# Reading a Nanobody Interface with Ribonuclease 3

The target is Ribonuclease 3 from Porphyromonas, possibly one domain of it: MLSDILGFKPSRIAFYELAFRHSSCSLVDDEGYRLNNERLEFLGDSVLATAISGYLYRQHPHWDEGDMSQRRSAIVKRQINNVVAKKLRLDRFLIVRGEISQMSSDIMGNTLEALIGAIYLDKGYQAAEKFVLTRFIPVFHELEDSLTDTTTNYKSLLLEWAQKHHLNLEFRLISEPKRAHGHFNYAVFVDGHRIGSGIGMNKKEAHQNAAHDALEKLKRARDYRQKKKSSSSSEPE

The starting nanobody (VHH) is: QLQLVESGGGLVQAGGSMRLSCAASRNISDFVVGWHRQAPGKQRELVAKIVYGYKLYADSVKGRFTISRDNTKNTVYLQMNSLKVEDTAVYYCAAYDFFERETYWGQGTQVTVSS

The site joins two helical stretches of the target, around Gln79 to Lys87 and Phe140 to Asp145, with a loop carrying Ser146, Leu147 and Thr148. It mixes hydrophobic and charged side chains. Numbering is sequential along each chain, with no antibody scheme.

All structures and binding outcomes here are computational estimates, and none has been measured. Each mutant is made from, and compared with, the working design, the best so far.

## 1. Position 98

What does p.Phe98Val, a smaller side chain in CDR3, do? Predicted affinity rises, and the substitution is kept.

Valine gives up the ring's contacts with target Val83 and Val139 but retains Lys87, Glu142 and Leu143. Its backbone now hydrogen-bonds to Lys87, and binder Tyr96 gains packing against target Glu142, so the loop may sit more snugly.

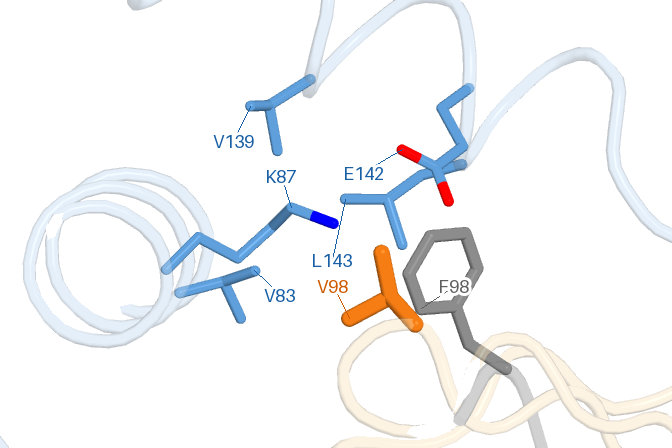
The p.Phe98Val substitution, old side chain gray and new orange, with target Val83, Lys87, Glu142 and Leu143 in blue. Here and below, any dashes link polar atoms that lie close in one sampled model; the text counts only contacts that most of the models share.

## 2. Position 103

How does added CDR3 bulk fare in p.Thr103Trp? It is strongly disfavored by the calculation.

Threonine only grazes target Leu147, and with tryptophan the nanobody cannot be placed reliably. The indole may not fit, and Thr103 stays.

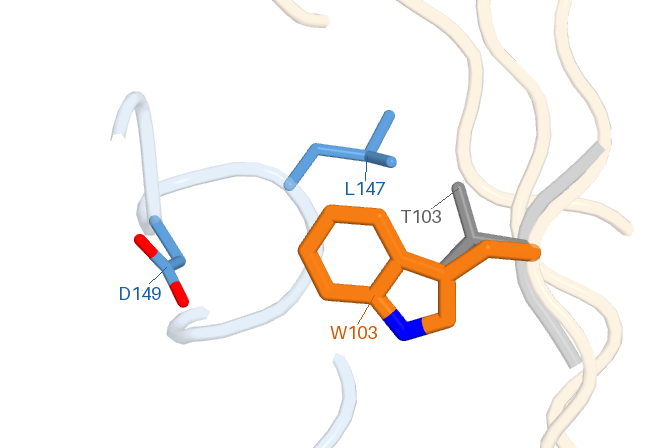
The p.Thr103Trp mutant overlaid on the working design's pose, near target Leu147 and Asp149.

## 3. Position 102

And its CDR3 neighbor, with p.Glu102Pro? Predicted affinity falls sharply, so glutamate remains.

Glu102 has no lasting target contact, yet the mutant lacks a dependable binding pose. Contacts do not explain this; proline may distort the loop.

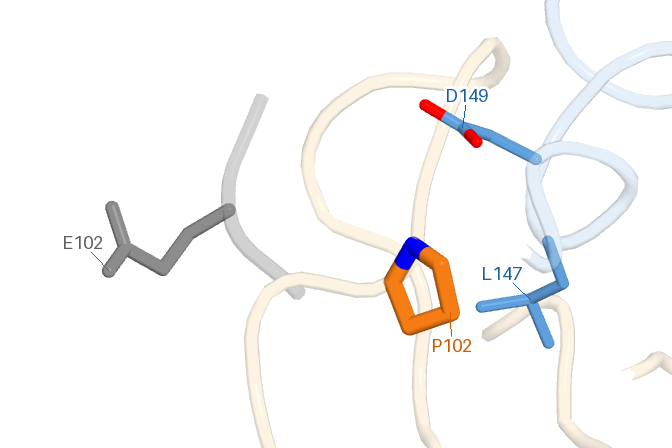
The p.Glu102Pro mutant superimposed on the earlier pose, with target Leu147 and Asp149.

## 4. Position 49

What follows from p.Lys49Pro in CDR2? This is computed to be highly unfavorable and is dropped.

Lysine hydrogen-bonds to the backbone of target Glu144 and Ser146 and rests against Leu147. Proline cannot donate those bonds, which may be why no convincing complex emerges.

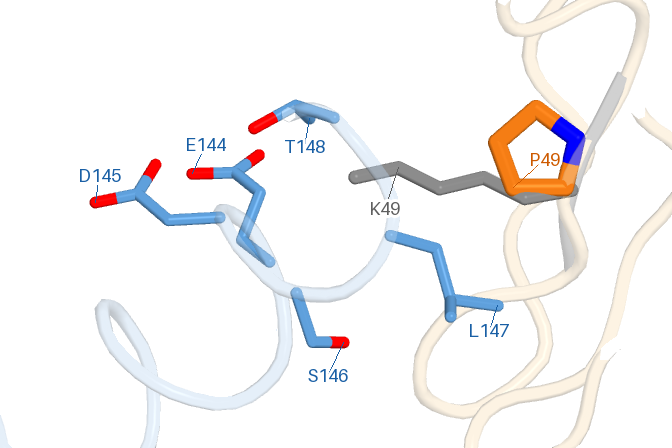
The p.Lys49Pro mutant laid over the earlier pose, beside target Glu144 through Thr148.

## 5. Position 101

Does p.Arg101Thr in CDR3 help or hurt? It is predicted to be severely deleterious, and arginine stays.

Arg101 lies near the like charge of target Lys87, but packs against target Glu142 and forms a salt bridge with it. Short, neutral threonine leaves the pose uncertain, suggesting that the bridge outweighs any repulsion.

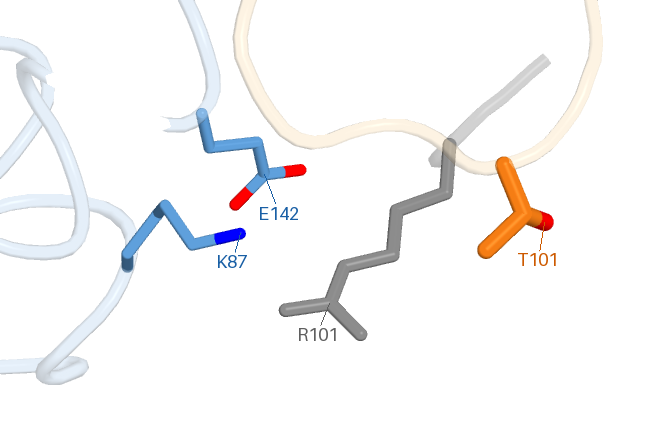
The p.Arg101Thr mutant overlaid on the earlier pose, with target Lys87 and Glu142.

## 6. Position 52

What happens when p.Tyr52Phe removes a CDR2 hydroxyl? The mutant is favored by the calculation and becomes the working design.

Both rings lie against target Gln79, Ile80, Val83 and Leu143, so the contacts leave the gain unexplained. This largely hydrophobic patch plausibly prefers the less polar ring.

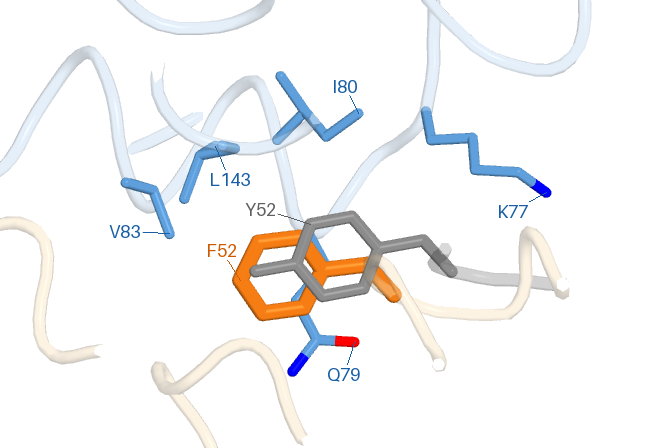
The p.Tyr52Phe substitution among target Gln79, Ile80, Val83 and Leu143.

## 7. Position 34

What if p.Gly34Met gives this CDR1 position a side chain? Predicted affinity falls steeply, and glycine is retained.

Gly34 just brushes target Leu147, and the mutant has no trustworthy pose. Methionine may crowd the space that this leucine occupies.

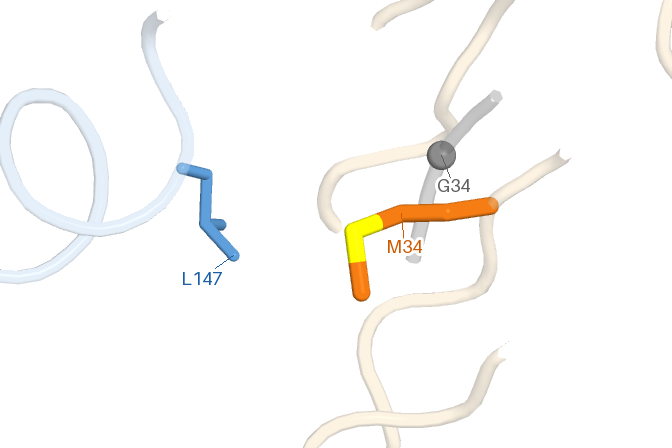
The p.Gly34Met substitution beside target Leu147.

## 8. Position 101

How does a hydrophobic CDR3 replacement, p.Arg101Leu, compare with arginine? The calculation strongly disfavors it, leaving Arg101 in place.

Leucine scarcely reaches target Lys87 and Glu142, and the salt bridge disappears. Binder Val98 gains target Val83 but loses Glu142, while binder Val32 loses target Leu143. As with threonine, the missing charge pair is a likely cause.

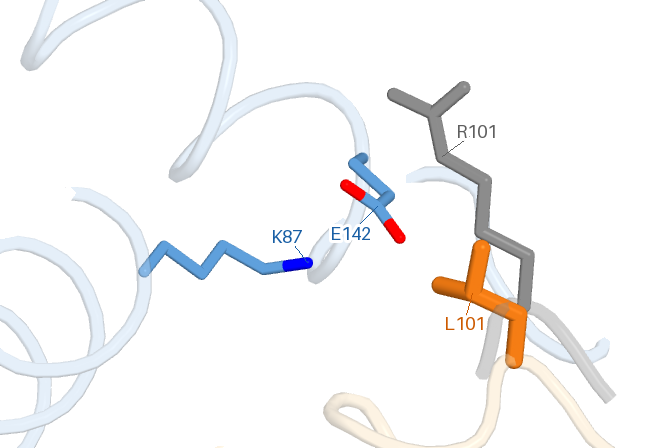
The p.Arg101Leu substitution with target Lys87 and Glu142.

## 9. Position 99

What does an extra CDR3 hydroxyl do in p.Phe99Tyr? It is predicted to be beneficial and is carried forward.

Either ring packs against target Val83, Lys86 and Lys87, and no new contact accounts for the difference. A polar tip may suit the lysines' charged surroundings while the ring covers the valine.

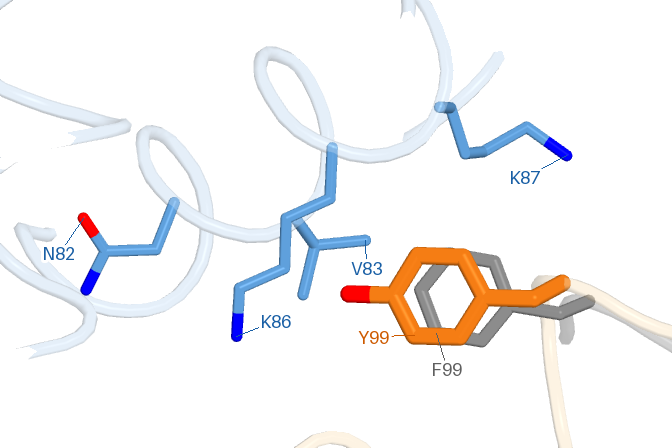
The p.Phe99Tyr substitution with target Asn82, Val83, Lys86 and Lys87.

## 10. Position 49

Where does p.Lys49His in CDR2 lead? Predicted affinity falls, so lysine stays.

Histidine loses the hydrogen bonds to the backbone of target Glu144 and Ser146, only skimming Glu144, Leu147 and Thr148. Binder Leu46 gains packing with target Leu147 and Thr148, and binder Tyr54 hydrogen-bonds to target Arg71, apparently without compensating. Lysine's reach seems to matter.

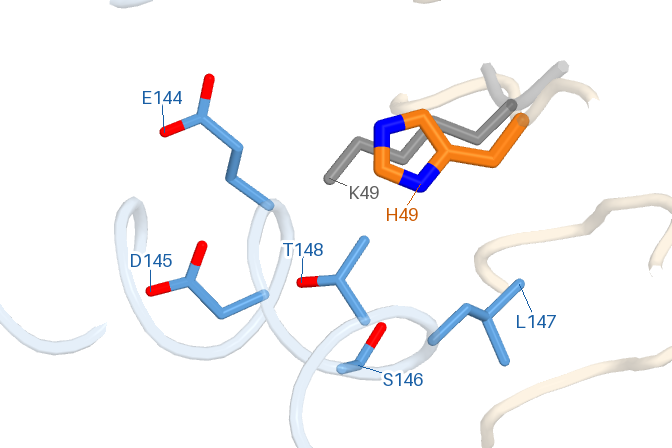
The p.Lys49His substitution alongside target Glu144 through Thr148.

## 11. Position 99

What about a small polar residue in CDR3, through p.Tyr99Asn? The substitution is computed to be very unfavorable, and tyrosine remains.

Asparagine loses target Val83 and hardly meets Lys86 and Lys87, although binder Val98 picks up Val83. Taken with the phenylalanine comparison, this suggests that polarity helps only while the ring's packing is preserved.

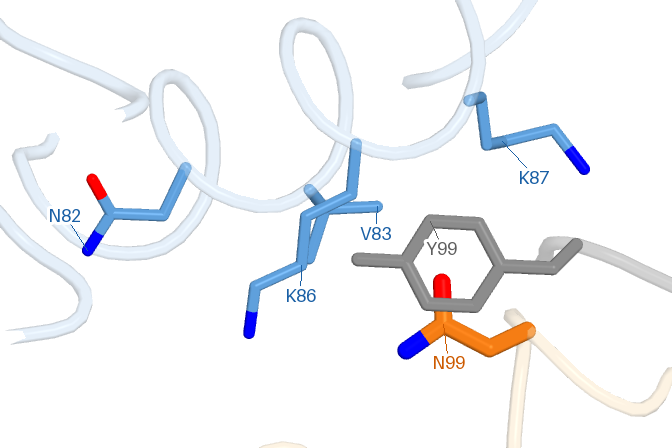
The p.Tyr99Asn substitution near target Asn82, Val83, Lys86 and Lys87.

## 12. Position 51

How does a longer CDR2 side chain fare in p.Val51Met? It is computed to be favorable and joins the working design.

Valine contacts only target Leu143, whereas methionine also reaches Phe140 and Glu144. Elsewhere, binder Val98 gains target Val83 and binder Tyr54 loses target Ala74. The flexible chain probably helps by covering more of the helix.

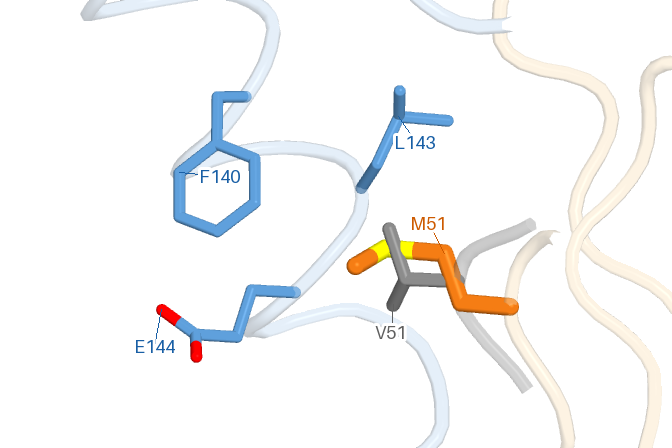
The p.Val51Met substitution with target Phe140, Leu143 and Glu144.

## 13. Position 96

What comes of trimming a CDR3 ring with p.Tyr96Ala? Predicted affinity falls a long way, and the mutant is set aside.

Tyrosine hydrogen-bonds to target Glu142 and packs against Glu142, Ser146 and Leu147; alanine keeps only Leu147. Binder Val32 gains target Ser146, but binder Asp30 loses target Val83. Both the lost bond and the lost packing may contribute.

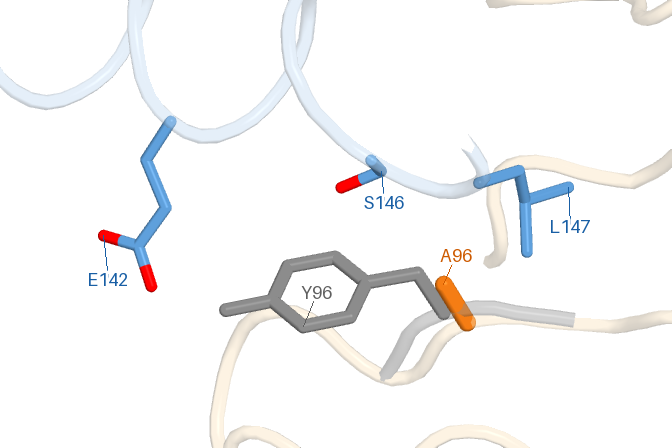
The p.Tyr96Ala substitution with target Glu142, Ser146 and Leu147.

## 14. Position 96

And a smaller ring there, with p.Tyr96His? This is heavily disfavored by the calculation, so tyrosine is kept.

Histidine holds target Ser146 and Leu147 but loses both interactions with Glu142. Binder Asp30, Val32 and Val98 also lose packing against target Val83, Leu143 and Lys87, respectively. A ring alone appears insufficient.

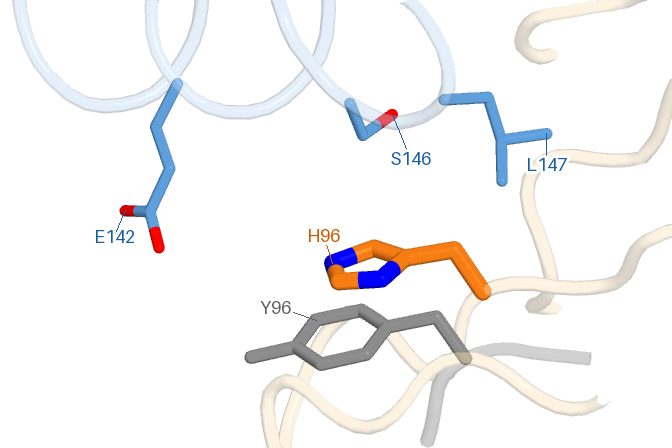
The p.Tyr96His substitution beside target Glu142, Ser146 and Leu147.

## 15. Position 96

What does a larger ring do in p.Tyr96Trp? It is predicted to be strongly deleterious, and Tyr96 stays.

Tryptophan packs against target Glu142, Ser146 and Leu147 and adds Leu143, but the hydrogen bond goes, as does the same neighboring packing lost with histidine. All three replacements lack the bond to Glu142, which points to tyrosine's well-placed hydroxyl.

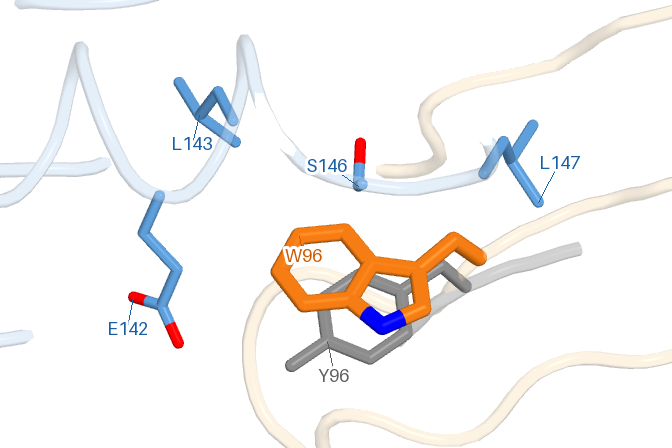
The p.Tyr96Trp substitution with target Glu142, Leu143, Ser146 and Leu147.

## What this target wants from a binder

The best design combines p.Val51Met, p.Tyr52Phe, p.Phe98Val and p.Phe99Tyr. Its interface is modelled with confidence, and its predicted affinity is far above that of the start.

Its sequence is: QLQLVESGGGLVQAGGSMRLSCAASRNISDFVVGWHRQAPGKQRELVAKIMFGYKLYADSVKGRFTISRDNTKNTVYLQMNSLKVEDTAVYYCAAYDVYERETYWGQGTQVTVSS

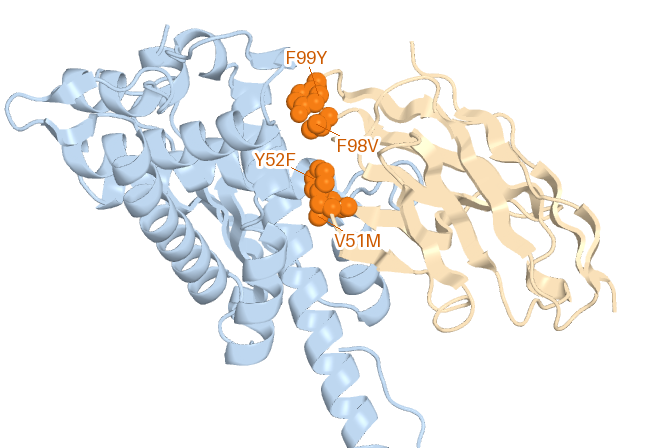
The whole final complex, target pale blue and binder pale orange, with side chains that differ from the start as orange spheres.

The predictions favor hydrophobic cover over the target helices: binder Phe52 on Ile80 and Val83, a long Met51 on Phe140 and Leu143, and a compact Val98 whose backbone bonds to Lys87. Beside the target's lysines, they prefer an aromatic ring with a polar tip at binder position 99.

They also favor polar side chains with reach: binder Lys49 for the backbone of target Glu144 and Ser146, and binder Tyr96 and Arg101 for target Glu142. In the model, binder Asp30 forms a salt bridge with target Lys86, and binder Val32, His36 and Ala94 surround target Leu147, though these positions are untested.

The calculations argue against bulk at binder positions 34 and 103, proline at 49 or 102, a small polar residue at 99, and trading away the hydrogen bonds or salt bridge at 49, 96 and 101, even for extra packing.